# A nanobody against an ArsR family regulator, side chain by side chain

A tryptophan sits on a helix near the C-terminus of the target, an ArsR family transcriptional regulator from Streptomycetaceae. Beside it lie short strands that mix hydrophobic and charged side chains, and this is the surface our nanobody faces. All structures and binding effects described here are computed predictions, not laboratory measurements.

Target sequence: MDFRITAEEEAFVFRLAELLDDGTQPLETQLVEELGPDIRQQLEGLKAKGWILVREAADGMMVVDLTGPAWKAVRSRRDVGR

Starting nanobody: QVQLQESGGGLVQAGGSLRLSCTTSGRTDSIYLLSWFRQAPGEEREFVGAIRLRDGNTYYADSVKGRFTISRDNAKNTFYLQMNSLKTEDTAVYYCAAELVNEDAYTLYDNYWGQGTQVTVSS

Modelled complex:
Amino acid sequence: MDFRITAEEEAFVFRLAELLDDGTQPLETQLVEELGPDIRQQLEGLKAKGWILVREAADGMMVVDLTGPAWKAVRSRRDVGR
Amino acid sequence: QVQLQESGGGLVQAGGSLRLSCTTSGRTDSIYLLSWFRQAPGEEREFVGAIRLRDGNTYYADSVKGRFTISRDNAKNTFYLQMNSLKTEDTAVYYCAAELVNEDAYTLYDNYWGQGTQVTVSS
């Protein structure tokens, strides 16, 4: 896992974490609608860095979860960012 | 790469209880999700419930909420479905399933399935 992510990637990871905590496994098309057209590239980047687990669906990439290390990093940053 | 075996099925009267077990072996360190499904004759396979291994969170179909409970043995490799207040509608073959992480690609494999165990609820 590569822990170095940009501020834009970090914001995206936190949004994914919120959706996953709410019980949603976000689909690429849903994220494009909410966040804009560059979502596929951002998902591929986070996947390559080992931050997300994905499944390819007929209508795009689905974010199944963050990885275990990614959850640890997100929860640690949330606690510190208070 | 993972083997799953159900046990504990049988005949029980409506209102009764039954506990199913699922024993896992092989690449158990890669399991992301352990699930129970069921299938009655002439019907599609139906999700019953699941436990996510990273945090222990459980999920249930509405039809079984409050009656069924999933738990896992702390020694790992075995998880359970406790079925209470059974109804004739719960009659089905029950399958356990495991969804594994492909750590090289950060993707999930399709479910690995057990052979199933019959649960029959008589009135």
């Amino acid at each position: 896992m590569d822990f170095r992510i940009t501020a834009e990637e970090e914001a995206f990871v936190f949004r994914l974490a919120e959706l996953l905590d709410d019980g949603t496994q976000p689909l690429e098309t849903q994220l494009v609608e909410e966040l804009g057209p560059d979502i596929r590239q951002q998902l591929e980047g986070l996947k390559a860095k080992g931050w997300i687990l994905v499944r390819e669906a007929a209508d795009g990439m689905m974010v199944v979860d963050l990885t275990g290390p990614a959850w640890k990093a997100v929860r640690s940053r949330r606690d510190v960012g208070r | 790469q993972v083997q799953l075996q159900e046990s504990g099925g049988g005949l029980v009267q409506a209102g009764g209880s039954l506990r199913l077990s699922c024993t896992t072996s092989g690449r158990t360190d890669s399991i992301y999700l352990l699930s129970w499904f069921r299938q009655a004759p002439g019907e599609e396979r139906e999700f019953v419930g699941a436990i996510r291994l990273r945090d222990g969170n459980t999920y249930y179909a509405d039809s079984v909420k409050g009656r069924f409970t999933i738990s896992r043995d702390n020694a790992k490799n075995t998880f359970y479905l406790q079925m209470n207040s059974l109804k004739t509608e719960d009659t089905a073959v029950y399958y356990c399933a495991a969804e594994l992480v492909n750590e090289d690609a950060y993707t999930l494999y399709d479910n690995y399935w057990g052979q199933g165990t019959q649960v029959t609820v008589s009135s």

Numbering runs sequentially along each chain, without an antibody scheme. In the starting model, the binder's Arg54 (CDR2) rests against that tryptophan, target Trp71, and forms a salt bridge with target Asp65. Binder Tyr32 (CDR1) hydrogen-bonds to the same aspartate and covers target Leu53 and Val64. From CDR3, Glu99 pairs with target Arg55, while Val101, Tyr106 and Leu108 lie against the strands.

Each step alters the template, meaning the best design so far.

## CDR2 at the tryptophan, CDR3 along the strands

Step 1. The binder with Arg54Tyr/Tyr106Phe is predicted to underperform the template. Binder Tyr106 ordinarily lies against target Lys47, Gly50, Leu53 and Thr67, with a backbone hydrogen bond to target Val54. Phenylalanine keeps its ring but drops the hydroxyl, while tyrosine at 54 gives up the salt-bridging charge. The variant cannot be placed reliably, and either change could be responsible.

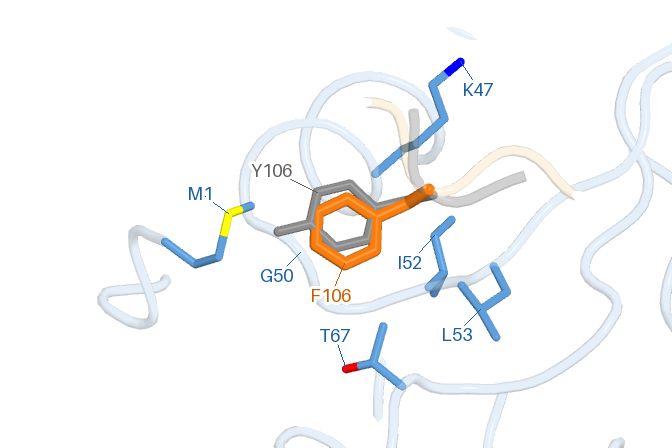
Tyr106Phe, with the old side chain gray, the new one orange, and target residues including Lys47, Leu53 and Thr67 blue. The close-ups each come from a single predicted structure, whose polar contacts are dashed; only those that persist from model to model count as bonds in the text.

Step 2. As a result of Thr107Ile/Leu108Trp, predicted affinity decreases. In the template's CDR3, Thr107 only grazes target Lys47 and Val54, and Leu108 sits against target Val64. Both replacements are bulkier and may crowd the strands, though the modelled complex is too uncertain to show it.

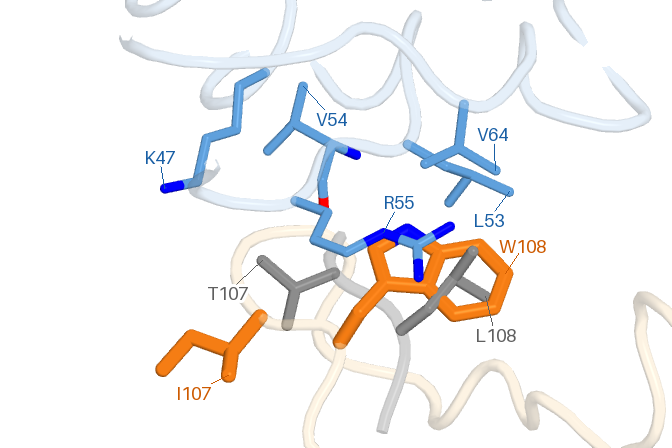
Thr107Ile/Leu108Trp beside target Lys47, Leu53, Val54, Arg55 and Val64.

Step 3. As I read the prediction, Arg54Asn/Thr107Val is a loss for binding. Asparagine is short and neutral, so it cannot reproduce the salt bridge to target Asp65. Valine keeps threonine's shape without its hydroxyl. No dependable arrangement emerges, and the two effects cannot be separated.

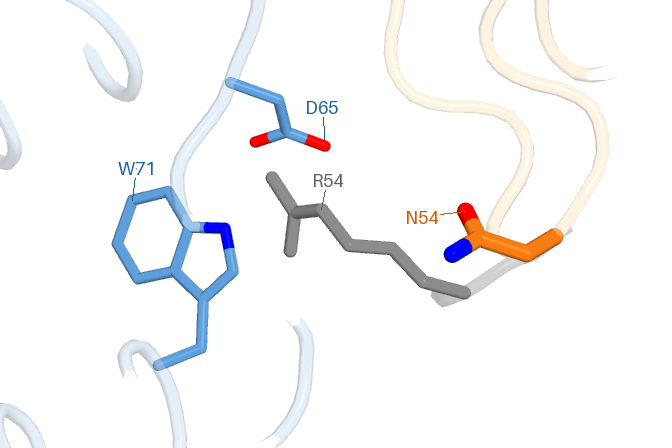
Arg54Asn near target Asp65 and Trp71.

Step 4. When Arg54Trp/Thr107Pro is introduced, the modelled complex is weaker. An indole might seem a natural partner for target Trp71, but it offers no charge to target Asp65. Proline also restricts the backbone right beside binder Tyr106 and its hydrogen bond. Either could explain why the binder finds no settled position.

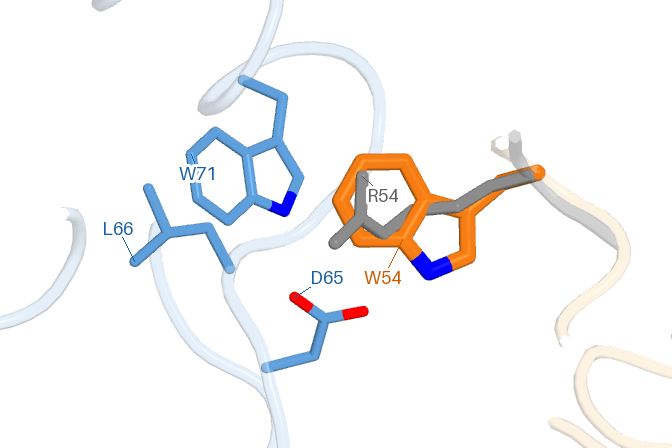
Arg54Trp laid onto the template's pose, with target Asp65, Leu66 and Trp71.

Step 5. With Arg54Leu/Val101Phe, the complex is expected to form less readily. Leucine puts plain hydrocarbon where arginine meets a carboxylate, and phenylalanine enlarges a CDR3 side chain already touching target Leu53. The added hydrophobic surface brings no evident reward, and the new contacts are uncertain.

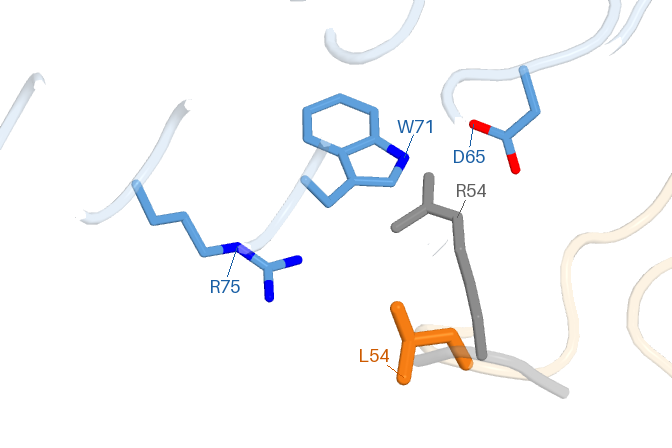
Arg54Leu with target Asp65, Trp71 and Arg75.

Step 6. The binder with Arg54Val alone falls short of the template in the prediction. Its placement is again doubtful, but here the cause is isolated. Arginine is favored over valine despite the nearby positive charge of target Arg75, probably because it both pairs with target Asp65 and reaches Trp71.

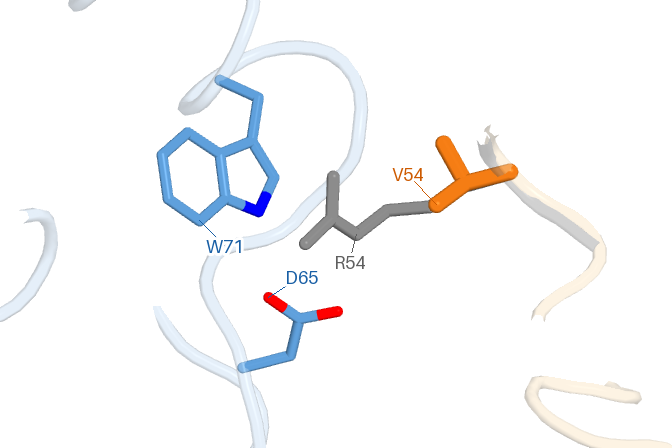
Arg54Val laid onto the template's pose, beside target Asp65 and Trp71.

## CDR3 around target Leu53

Step 7. As a result of Val101Ala/Tyr106His, computed affinity drops. Both original side chains touch target Leu53, and both replacements are smaller, with histidine also more polar. Thinner coverage of that hydrophobic patch is a plausible cause, but there is no trustworthy structure to check.

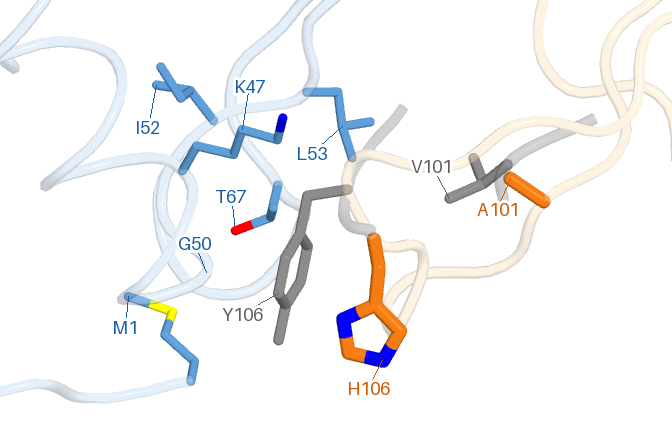
Val101Ala/Tyr106His among target residues including Lys47, Gly50, Leu53 and Thr67.

Step 8. The way I see it, Val101Pro/Tyr109Glu is a predicted gain for binding. Proline gives up valine's contact with target Leu53, and position 109 has no lasting contact before or after.

The whole binder shifts. Its framework residues Phe37 and Phe47 meet target Arg55, and its Glu44 meets target Ala58. Meanwhile binder Tyr32 leaves target Val64, and binder Arg54 draws back from target Asp65 and Trp71. Direct contacts of the changed residues do not explain the gain, which may come from a reshaped CDR3. Both changes enter the template.

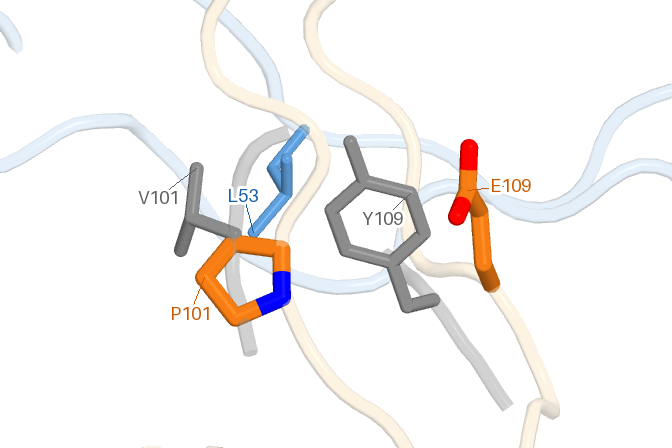
Val101Pro/Tyr109Glu with target Leu53.

Step 9. When Thr107Trp/Leu108Phe is introduced, the predicted complex is far weaker. In this template, binder Leu108 touches target Leu53 and Val64 and shares a backbone hydrogen bond with target Val54, while binder Thr107 skims the surface. Backbone pairing needs a close approach, which two aromatic rings may obstruct. The variant has no clear binding geometry.

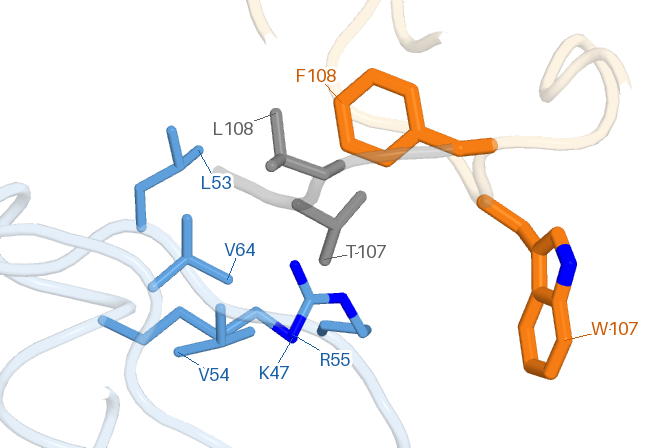
Thr107Trp/Leu108Phe laid onto the template's pose, with target Lys47, Leu53, Val54, Arg55 and Val64.

## CDR1 and CDR2 at the rim

Step 10. With Ser35Arg/Arg54Tyr, the complex is expected to form much less readily. Binder Ser35 in CDR1 just brushes target Arg55, so an arginine there could bring both crowding and repulsion. Binder Arg54 now touches target Asp65 only lightly, though its charge may still help. The model leaves the variant's position unresolved.

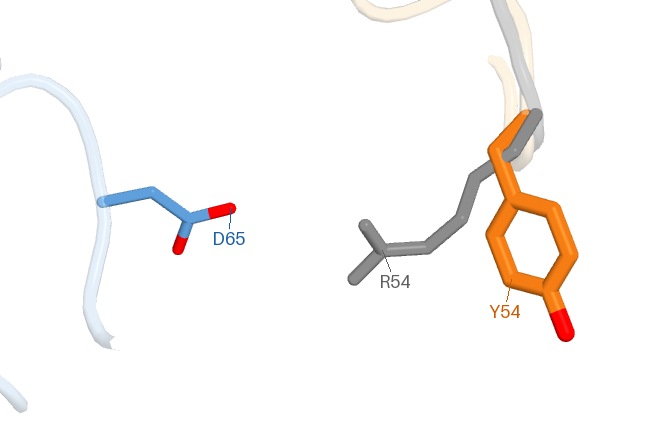
Arg54Tyr laid onto the template's pose, near target Asp65.

Step 11. The binder with Leu33Glu/Tyr106Asp is predicted to trail the template by a wide margin. Leu33 in CDR1 lightly contacts target Gln25, Arg55 and Val64, and binder Tyr106 rests on target Gly50 and Thr67. Carboxylates are costly to pull out of water and may suit these positions poorly, but no reliable model shows where they go.

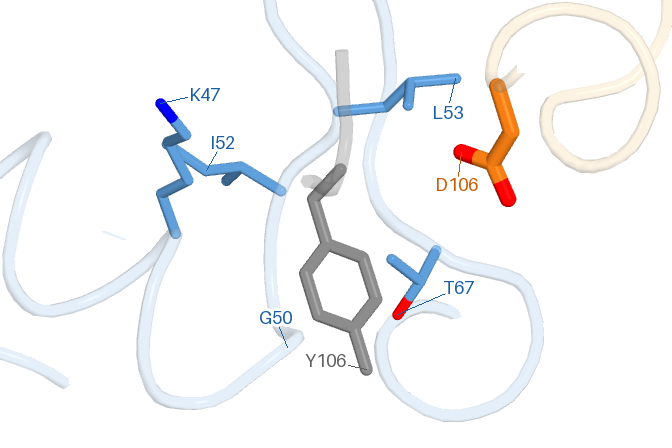
Tyr106Asp laid onto the template's pose, with target Lys47, Gly50, Ile52, Leu53 and Thr67.

Step 12. As a result of Tyr59Lys/Asn111Pro, predicted affinity increases. Tyr59 in CDR2 lies against target Leu20, Gly23 and Gln25, whereas lysine makes no persistent contact. Neither residue at CDR3 position 111 engages the target steadily.

The binder shifts again and loses the framework contacts from step 8. Its Tyr32 returns to target Val64, its Arg54 returns to target Trp71, and its Leu108 gains target Arg55. Releasing the rim or stiffening CDR3 may let the central contacts seat better. The pair is carried forward together.

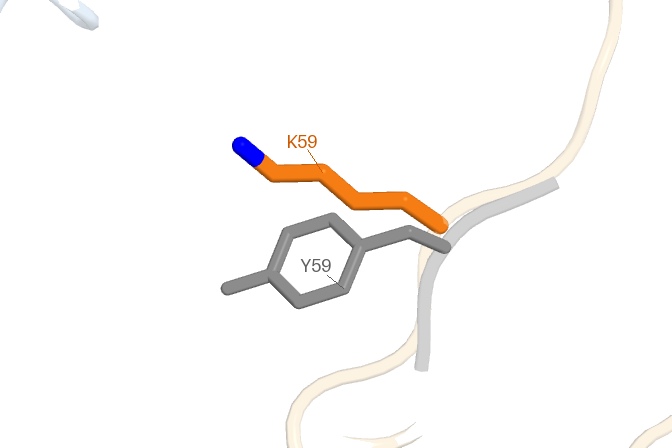
Tyr59Lys, with the old binder laid onto the new pose and no target residue close enough to draw.

## CDR3 facing target Arg55 and Lys47

Step 13. I read Glu99Gln/Thr107Leu as a large predicted loss for binding. Glutamine keeps the size of binder Glu99 but lacks the charge that pairs with target Arg55. Binder Thr107 now sits against target Val54, where leucine may be too large. The complex is poorly defined, so both explanations remain open.

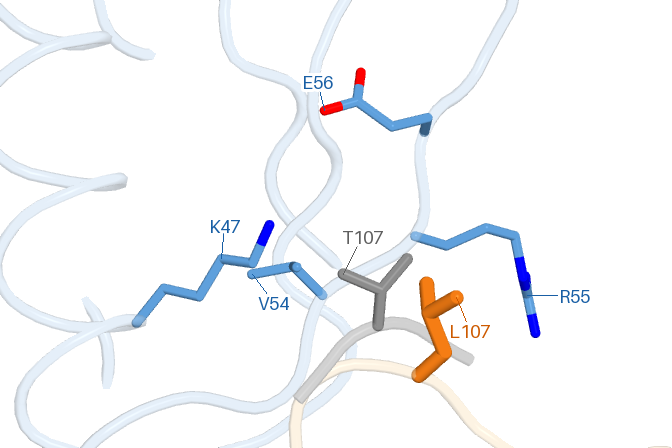
Thr107Leu beside target Lys47, Val54, Arg55 and Glu56.

Step 14. When Glu99Arg/Asp110Gly is introduced, the modelled complex is much weaker. The salt-bridge partner of target Arg55 becomes a like charge, and no convincing fit is found. Repulsion is the obvious inference. However, binder Asp110, which has no regular target contact, could be supporting the loop's shape.

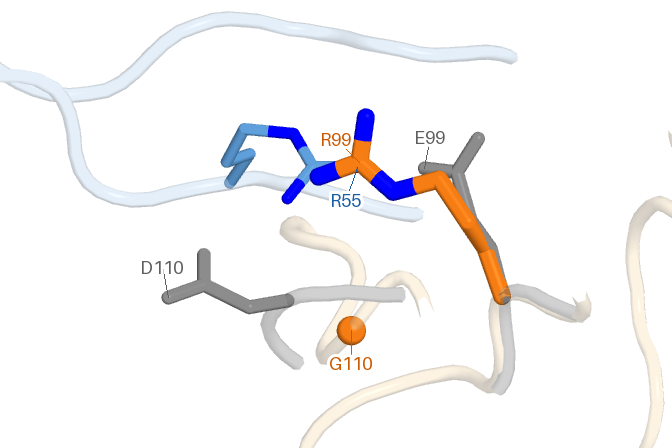
Glu99Arg/Asp110Gly laid onto the template's pose, with target Arg55.

## The binder's tyrosines and their neighbors

Step 15. With Tyr32Val/Tyr106Leu, the complex is predicted to form far less readily. The two binder rings flank target Leu53, with Tyr32 extending to target Val64 and Asp65, and Tyr106 to target Lys47, Gly50 and Thr67. The replacements offer less surface and no hydroxyl for Asp65, which may be why the binder cannot be positioned with any certainty.

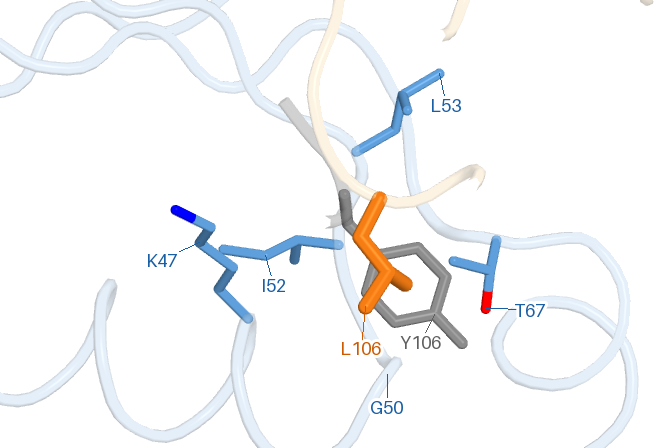
Tyr106Leu with target Lys47, Gly50, Ile52, Leu53 and Thr67.

Step 16. The binder with Ala105Gly is predicted to outbind the template. This CDR3 alanine has no sustained target contact, and glycine only brushes target Leu53. Elsewhere, binder Arg54 comes close to target Arg75, hardly an advantage. The contacts do not account for the result, though glycine's flexible backbone may ease the loop's fit. The change joins the template.

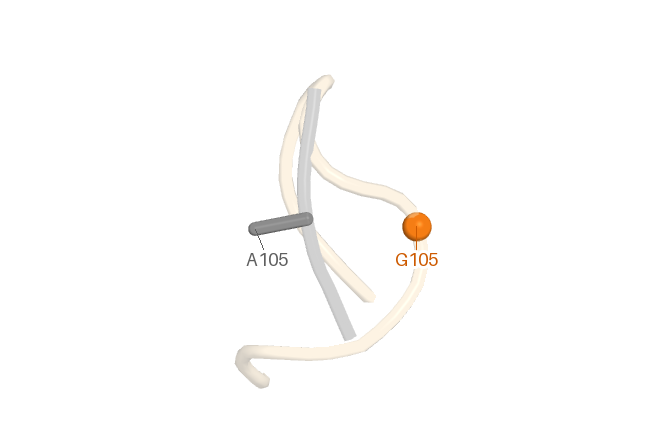
Ala105Gly, with no target residue near enough to be drawn.

Step 17. As a result of Tyr32Arg, computed affinity falls sharply. One might expect arginine to pair with target Asp65. Instead it keeps only the contact with target Leu53, losing those with Val64 and Asp65, hydrogen bond included. Binder Arg52 picks up a salt bridge to that aspartate, while binder Glu109 loses a backbone hydrogen bond to target Arg55. The new bridge apparently cannot make up for a well-placed ring and hydroxyl.

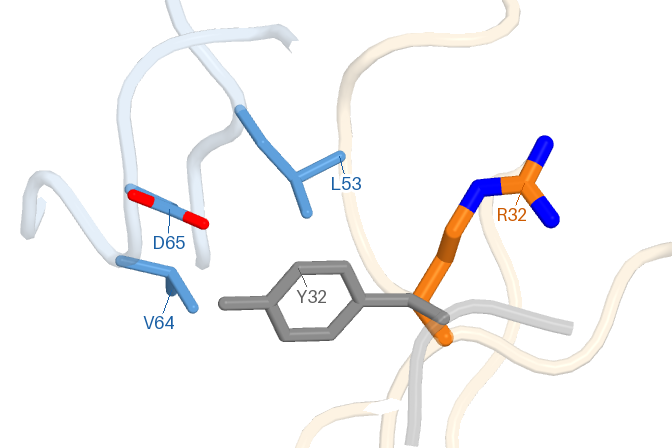
Tyr32Arg beside target Leu53, Val64 and Asp65.

Step 18. As I see it, Tyr106Thr/Thr107Ser is a large loss for predicted binding. Threonine at 106 keeps the backbone bond to target Val54 and the contact with Lys47, but no longer covers target Gly50 and Thr67. Serine at 107 loses the hydrogen bond to target Lys47 and merely skims Val54. The salt bridge from binder Asp104 to target Lys47 also goes, as does the bond from binder Glu109 to target Arg55. Backbone pairing seems to need support from the surrounding side chains.

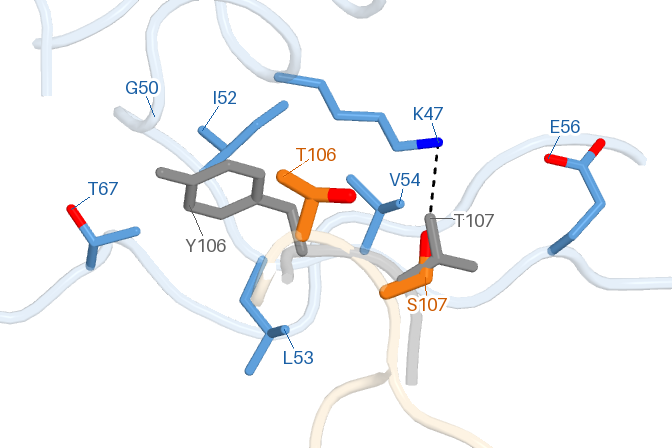
Tyr106Thr/Thr107Ser among target residues including Lys47, Gly50, Val54 and Thr67.

## The whole interface

The best design is the template from step 16. It carries Tyr59Lys/Val101Pro/Ala105Gly/Tyr109Glu/Asn111Pro, has a confidently modelled interface, and is predicted to bind far better than the start.

Final nanobody: QVQLQESGGGLVQAGGSLRLSCTTSGRTDSIYLLSWFRQAPGEEREFVGAIRLRDGNTKYADSVKGRFTISRDNAKNTFYLQMNSLKTEDTAVYYCAAELPNEDGYTLEDPYWGQGTQVTVSS

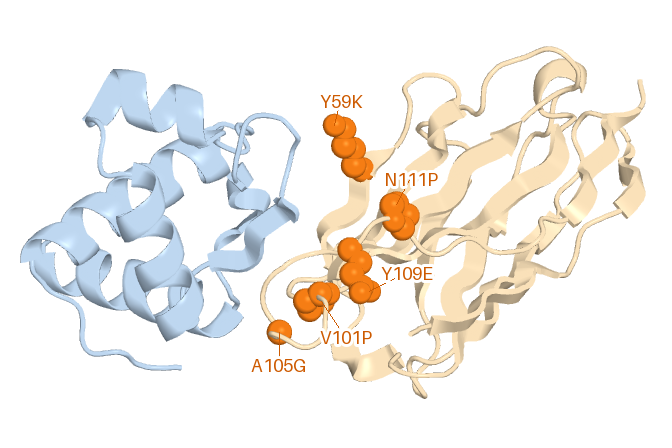
The final complex, with the target pale blue, the binder pale orange, and side chains that differ from the start as orange spheres.

The predictions favor a CDR3 that runs along the target's strand, with binder Tyr106 and Leu108 making backbone hydrogen bonds to target Val54. Tyrosine at 106 covers target Lys47, Gly50 and Thr67, a compact threonine at 107 hydrogen-bonds to that lysine, and leucine at 108 meets target Val64. Acidic side chains answer the target's positive charges, binder Glu99 pairing with Arg55 and binder Asp104 with Lys47. Most of these preferences are inferred from contacts and paired changes.

Single changes give firmer support around target Asp65. Here the predictions favor tyrosine's ring and hydroxyl at binder position 32, and a long, positive arginine at 54 that also reaches target Trp71.

They disfavor variants that remove these charges, replace the two tyrosines, or add bulk at 107 and 108. The predicted gains come from changes outside those anchors, each including a proline or glycine in CDR3. This suggests keeping the contact residues and adjusting the loop that presents them.